Side-chain changes in a minibinder against a DUF1798 family protein

Target, a DUF1798 family protein from Bacillaceae: MEKYSDVMKQSSALLETVDEGLQHMQTLLKHGKYEATISLFEDIVQAFSTIEKSVLNLPEELLTDDIQSLTGKVRNALDSVVDAYEANRYGSVRELLQFTLLPVYRKWAKELNRTFTLYVVS

Starting minibinder, 85 residues: MSPTMKAVFFILSEIESLLEEMDPDNPKVQFLMRAYRKLKRAAEANDDPAQDGDLKAQALSLKRKVKTLLLQVAMEEKENGEGNQ

Predicted starting complex, target first:
Amino acid sequence: MEKYSDVMKQSSALLETVDEGLQHMQTLLKHGKYEATISLFEDIVQAFSTIEKSVLNLPEELLTDDIQSLTGKVRNALDSVVDAYEANRYGSVRELLQFTLLPVYRKWAKELNRTFTLYVVS
Amino acid sequence: MSPTMKAVFFILSEIESLLEEMDPDNPKVQFLMRAYRKLKRAAEANDDPAQDGDLKAQALSLKRKVKTLLLQVAMEEKENGEGNQ
């Protein structure tokens, strides 16, 4: 189980860094620095994809219905933000980040970290 | 130094520590090390407070890229076993 432990550790560390990025994105949007958020958001999407892959490579008993549902909700929220960027609707990006993406992301990260902690301790 | 720039240099020190633990012969590590050095020079040369937020965004992005590579390496080691001899 050493291999799973390192994957979980690195996934948890990346989850924290994504949250930091989302918070900074929120700050930039609040101050009207919309263009600066585009590459930041692209990096967040890439990090999400990598975390998603890491979760799918864990033992199947960790892939609960809650994790799968929350993963889908995060993906849908990210897609909505992409749509808003493509439409040049930066007010919508700010609203989606605050009221949709960040809340569902934090639920997802919390559930993943809870699952990782229970697996490692057990 | 502004609180934002203090955060930038702290993030840069975290990036350096992470990269030092990684395989120096890995081309992706080498690329990230070059990106780290470029960003560090830009941060050290910064005298425009209006750029602090952009530099922090760049530092956070680089940290995510390094941690993404760390996760990718961990998954590769689990899946294939590391080929070190």

The site was a largely helical face of the target, met by the binder's third helix. Binder G53, K56 and L60 gathered around target H24, and binder K63, R64 and K67 lay over target T17. Further along, binder L71 nestled among target V7, Q10, S11, T50, I51 and S54, while binder K78 reached target K3 and Y4.

All structures and effects here came from comparing computed models of the complex, and none was measured. Each round altered the template, meaning the best design up to that point.

Round 1 tried R64W+A74Y, which was predicted to weaken binding. In the template, R64 lay against target T17, V18 and I44, and A74 against target D6 and V7. The variant could not be placed reliably, so its contacts were unknown. Either aromatic ring may have been too bulky for its position.

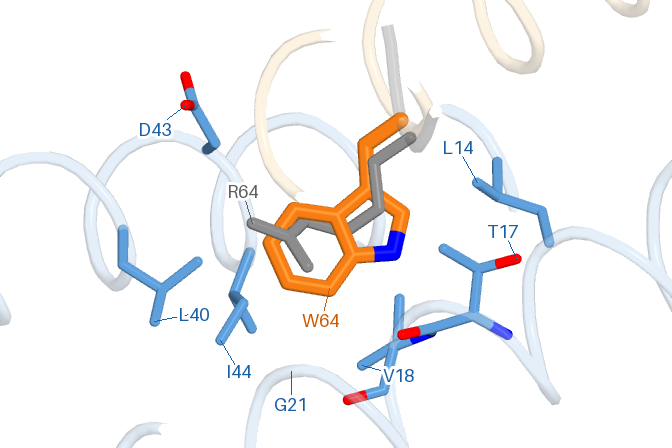
R64W near target T17, V18 and I44, with the old side chain in gray, the new one in orange and target residues in blue. In every panel, a dashed line is a polar contact in that particular model; some don't hold up in repeat predictions, and the text doesn't count them.

In round 2, G53L+L71H was expected to reduce affinity. Again no dependable binding mode emerged. G53 had made a backbone hydrogen bond to target H24, and L71 had filled the pocket between target V7 and I51. A polar histidine plausibly suited that pocket poorly, though this pair alone could not assign the loss.

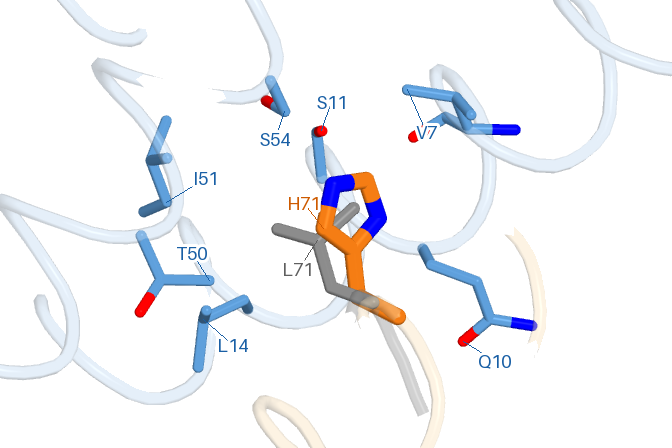
L71H, laid onto the template's pose, among target V7, Q10, S11, T50, I51 and S54.

Round 3, G53L+T68I, was predicted to boost binding greatly and became the template. L53 kept the backbone hydrogen bond and added side-chain packing against target H24, T27, H31 and K33, which glycine could not offer. I68 extended the threonine's contact with target T50 to L14, Q46 and A47. Binder D54 also gained a salt bridge to target K33. Both changes added packing, so the contacts did not show which mattered.

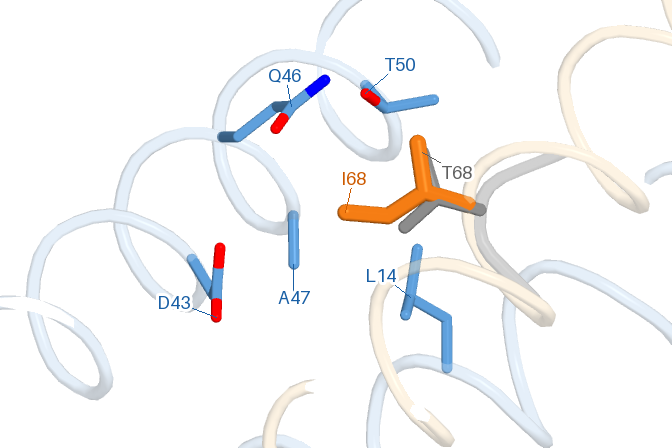
T68I beside target L14, Q46, A47 and T50.

With A50D+K56L in round 4, predicted affinity stayed about level, and the template was kept. Binder position 50 bonded to target K33 through its backbone with either side chain, and leucine at 56 leaned on target H24 as lysine had. Neither contact appeared to need the original residue.

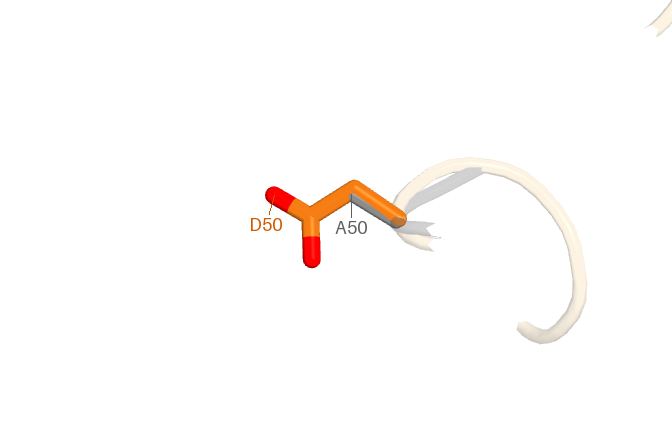
A50D, with no target residue close enough to be drawn.

Round 5 combined L60Y+E77W and was predicted to diminish binding. Y60 reached target E20 as well as H24, but binder L53 lost its packing on that histidine. W77 removed a like-charge pairing with target D6, yet gave up a backbone hydrogen bond to target K3 and only grazed that residue. The larger rings may have disturbed more than they added.

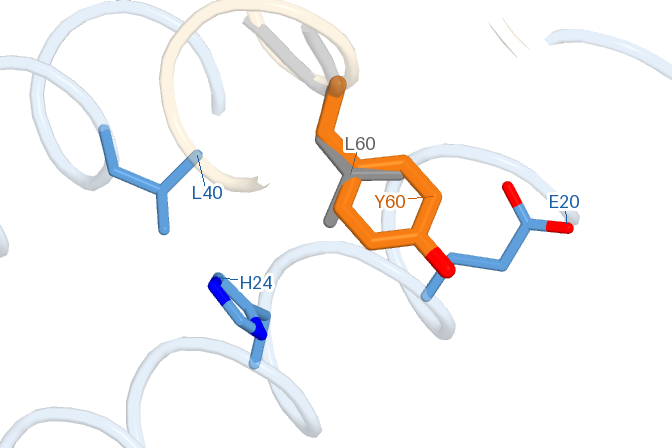
L60Y with target E20, H24 and L40.

In round 6, L70R+K78E was expected to enhance affinity, and both changes were carried forward. L70 had hardly reached target Q10, whereas the longer, polar arginine rested on it and formed a hydrogen bond. Position 78 went from touching target K3, Y4 and N57 to touching K3 and V7, and binder E82 gained a salt bridge to target K3. The benefit could have come from the new hydrogen bond, from removing a positive charge beside a target lysine, or from both.

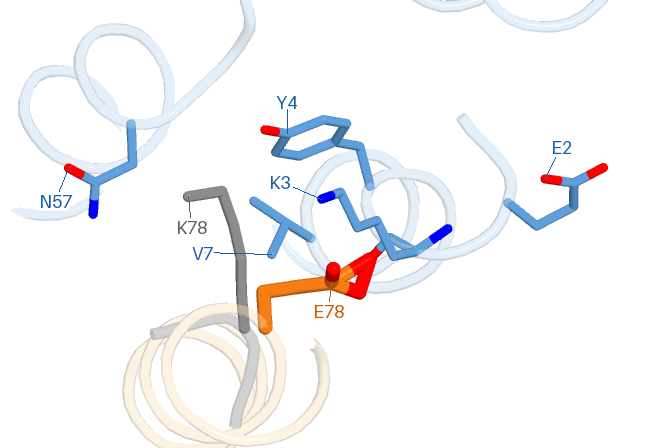
K78E near target K3, Y4, V7 and N57.

D54Y, in round 7, was predicted to weaken binding. The aspartate had packed against target K33 and paired with its charge, while the tyrosine merely brushed target A36. The backbone hydrogen bond from binder A50 to target K33 also disappeared, suggesting that the acid helped hold this loop lysine against the binder.

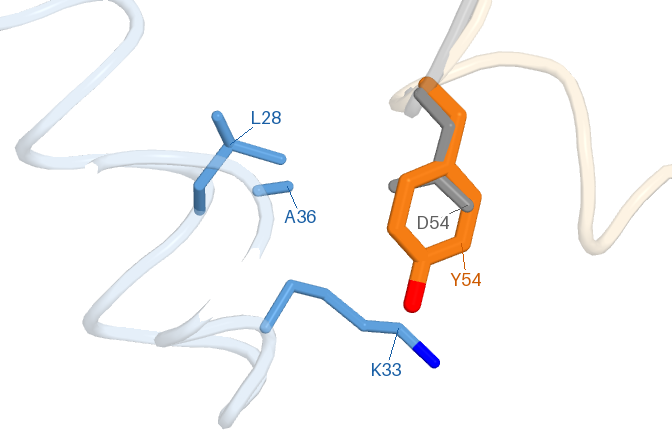
D54Y with target L28, K33 and A36.

Round 8 introduced L60M+I68S, which was expected to reduce affinity sharply. M60 retained contact with target H24 and added E20. S68 scarcely reached target L14 and T50, where isoleucine had packed against both, along with Q46 and A47. Serine may have left too much empty space, although the methionine's share was not separated.

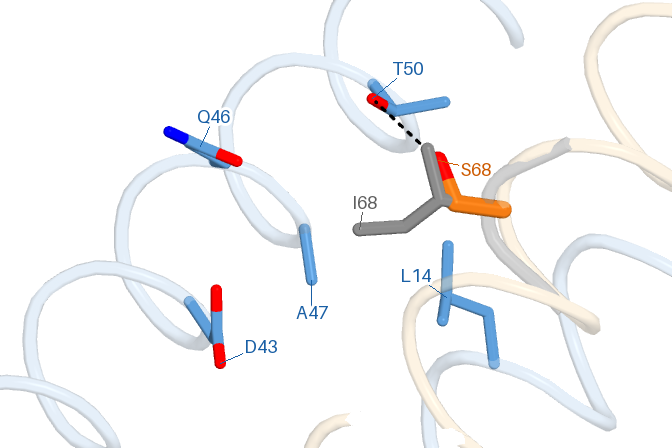
I68S facing target L14, Q46, A47 and T50.

Round 9 made the single change I68T, which was predicted to strengthen binding and entered the template. The restored threonine packed only against target T50, but binder R64 now lay on target L14 and T17, and binder L60 on target E20. Threonine is branched like isoleucine, yet smaller and partly polar, so it may have suited this spot without leaving the gap that serine did. The result also pointed to G53L as the likely source of the gain in round 3.

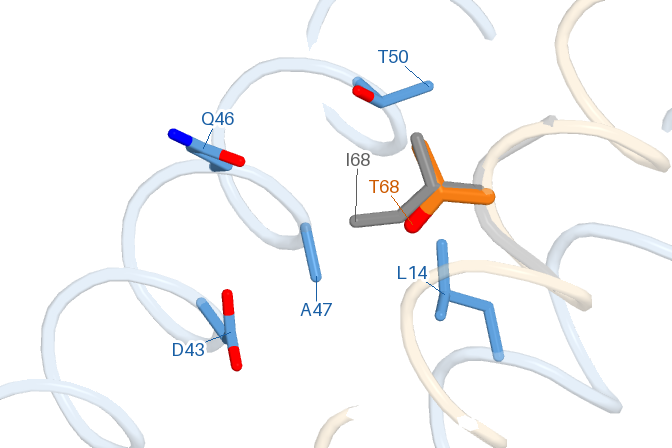
I68T alongside target L14, Q46, A47 and T50.

In round 10, A57K was predicted to diminish binding severely. The alanine had sat in light contact with target H24, L28, A36 and L40. Lysine pressed against all of them and made hydrogen bonds to target S39 and, through its backbone, H24. However, binder A50 and D54 lost their hold on target K33. A long, charged side chain in this tight, mostly nonpolar space probably cost more than its new contacts returned.

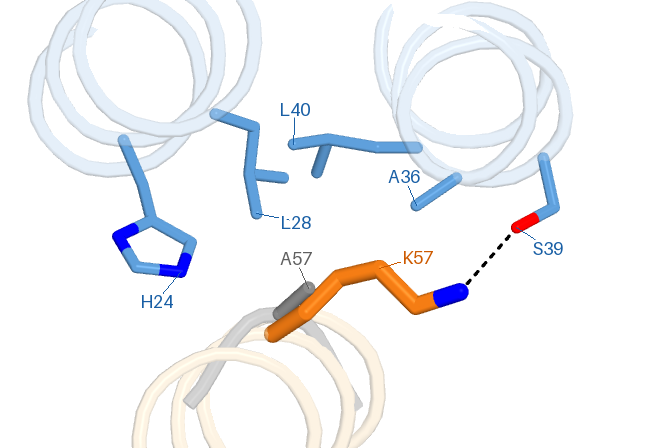
A57K among target H24, L28, A36, S39 and L40.

M75Y followed in round 11 and was expected to reduce affinity greatly. Methionine had lain against target V7 and S54. Tyrosine instead met target K53 and N57, hydrogen bonding to the latter. Those polar partners apparently did not make up for leaving the patch around target V7.

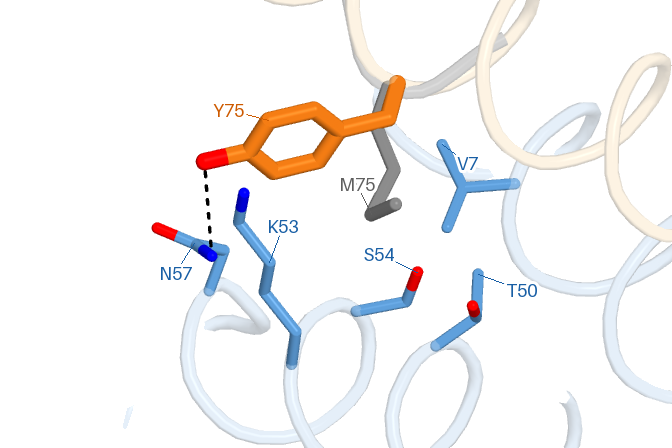
M75Y with target V7, K53, S54 and N57.

Round 12 tested L71D, which was predicted to weaken binding drastically. Leucine had been enclosed by target V7, Q10, S11, T50, I51 and S54, and the aspartate variant gave no trustworthy arrangement of the complex. Lost hydrophobic packing and the cost of burying a charge were the likely causes, in keeping with the histidine variant of round 2.

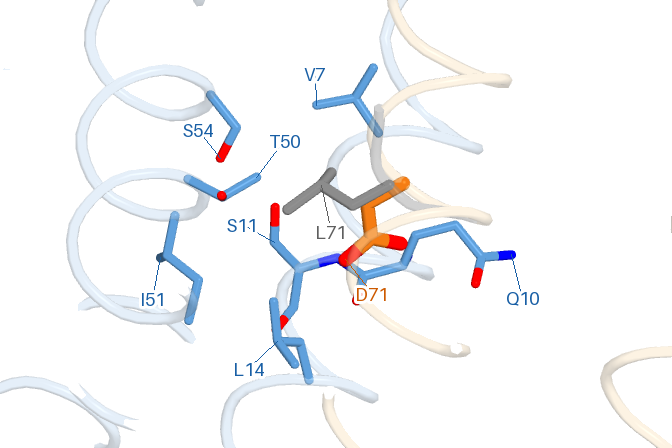
L71D, laid onto the template's pose, with target V7, Q10, S11, T50, I51 and S54.

For E78M in round 13, predicted binding was essentially unchanged, and glutamate stayed. Methionine kept the contacts with target Y4 and V7 and added K3 and N57, while binder E82 stopped packing against target K3. A negative charge at 78 therefore seemed dispensable, and wider contact there brought no evident benefit.

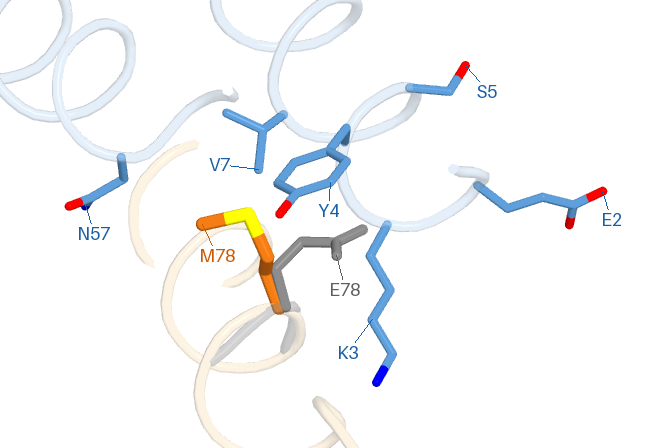
E78M near target K3, Y4, V7 and N57.

Round 14, R64I, was predicted to boost binding and became the template. Arginine had touched target L14, T17, D43 and A47, with a salt bridge to D43 and a hydrogen bond to its backbone. Isoleucine simply packed against target T17 and D43. Around it, binder S61, K65 and Q72 gained packing on target L40, D43 and T50, respectively. A compact hydrophobic residue may have let the helix settle more closely, which the bulky tryptophan of round 1 would be unlikely to allow.

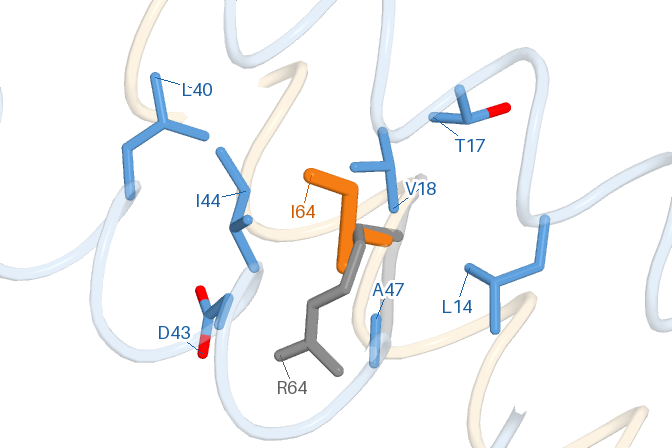
R64I among target L14, T17, D43, I44 and A47.

In round 15, L60S+K67V left expected affinity about where it was and was not adopted. Serine gave up the leucine's packing on target E20 and H24. Valine stayed against target A13 and L14 but lacked the lysine's hydrogen bonds to target T17 and the A13 backbone. New packing of binder A57 on target L28 and binder I64 on target I44 may have offset these losses.

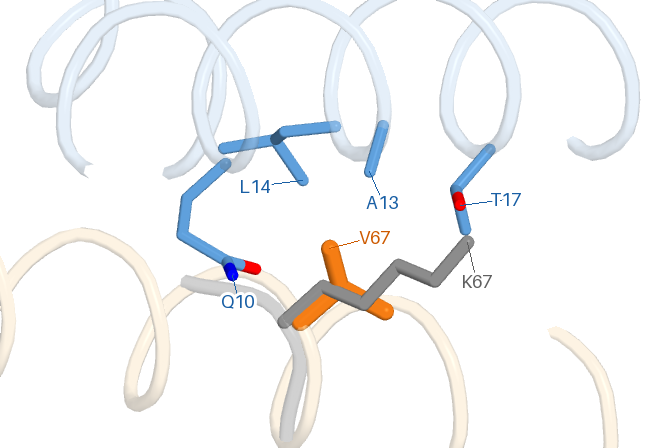
K67V beside target Q10, A13, L14 and T17.

E78D, in round 16, made little difference to predicted binding, so the template stood. The shorter acid no longer packed against target K3 but still met Y4 and V7. As in round 13, this position near the end of the interface appeared tolerant.

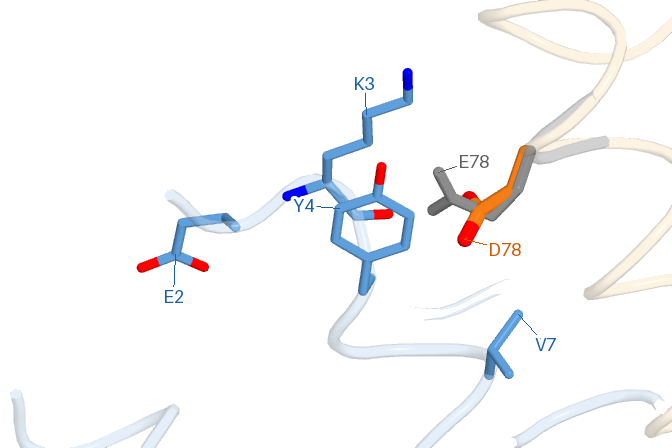
E78D with target K3, Y4 and V7.

Round 17 tried M75W, which was expected to leave affinity much the same, and methionine was retained. Tryptophan lost contact with target K53 but kept V7 and S54, hydrogen bonded to S54 and reached Y4, N57 and L58. Size alone thus could not explain the tyrosine result in round 11. Staying on target V7 and S54 seemed to be what mattered.

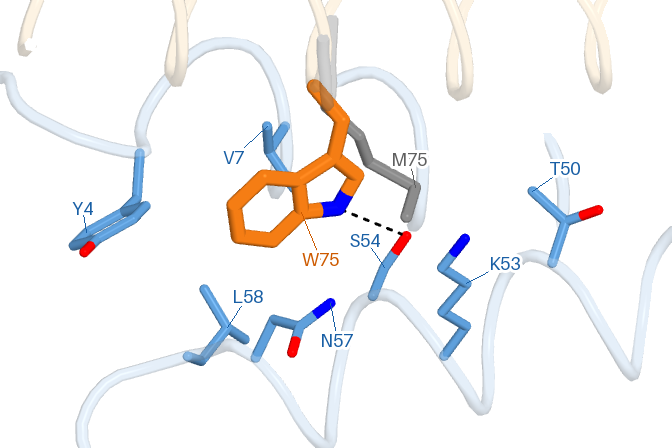
M75W among target Y4, V7, S54, N57 and L58.

In round 18, K67L had no clear effect on predicted affinity and was not kept. Leucine packed against target A13, L14 and T17, where lysine had combined packing with hydrogen bonds, and binder K63 lost its salt bridge to target E20. Together with round 15, this suggested that nonpolar contact could stand in for the lysine's polar bonds.

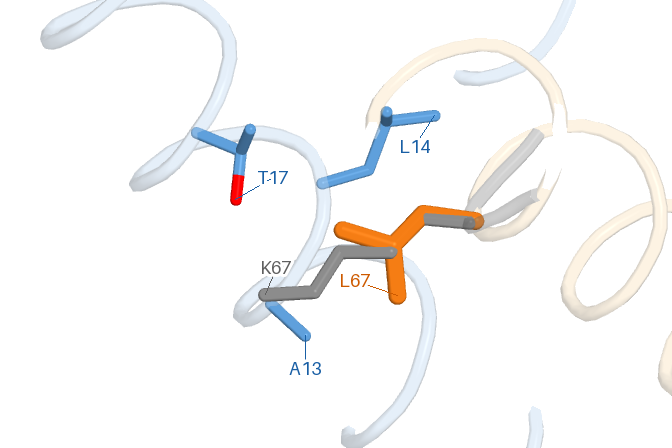
K67L next to target A13, L14 and T17.

The best design overall was the template from round 14, carrying G53L+R64I+L70R+K78E. It was predicted to bind far more strongly than the starting design, with a confidently modelled interface.

Final sequence: MSPTMKAVFFILSEIESLLEEMDPDNPKVQFLMRAYRKLKRAAEANDDPAQDLDLKAQALSLKIKVKTLRLQVAMEEEENGEGNQ

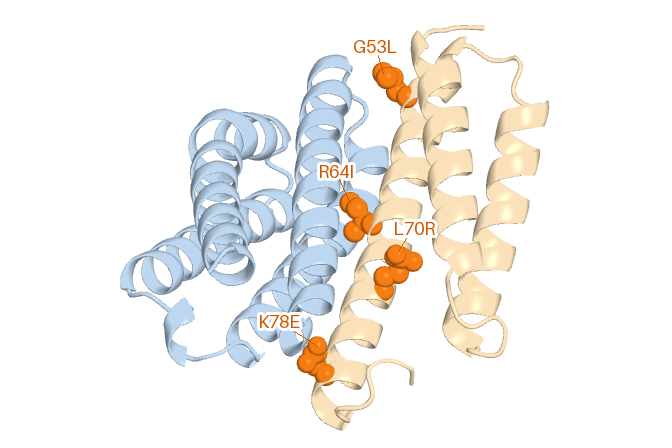
The whole final complex, with the target in pale blue, the binder in pale orange and the side chains that differ from the start as orange spheres.

Against this target, the predictions favored a binder helix held at both ends. At one end, they favored L71 in the pocket between target V7 and I51, supported by a residue at 75 that stayed on target V7 and S54, either methionine or tryptophan. At the other, they favored a hydrophobic L53 by target H24 and H31, an acidic D54 paired with target K33, and a small A57. In between, compact branched residues did best, with isoleucine at 64 and threonine at 68. Binder R70, bonded to target Q10, and E78 were favored as a pair, although position 78 also accepted methionine or aspartate, and position 67 accepted aliphatic residues.

The changes to avoid, by the same predictions, were a charged and probably any polar residue at binder position 71, lysine at 57, and tyrosine at 54 or 75. Serine at 68 and large aromatics at 60, 64, 74 and 77 were also suspect, but were tried only in pairs. Extra contacts from a single side chain were a poor guide to predicted affinity, and a residue's effect on the fit of its neighbors often seemed to matter more.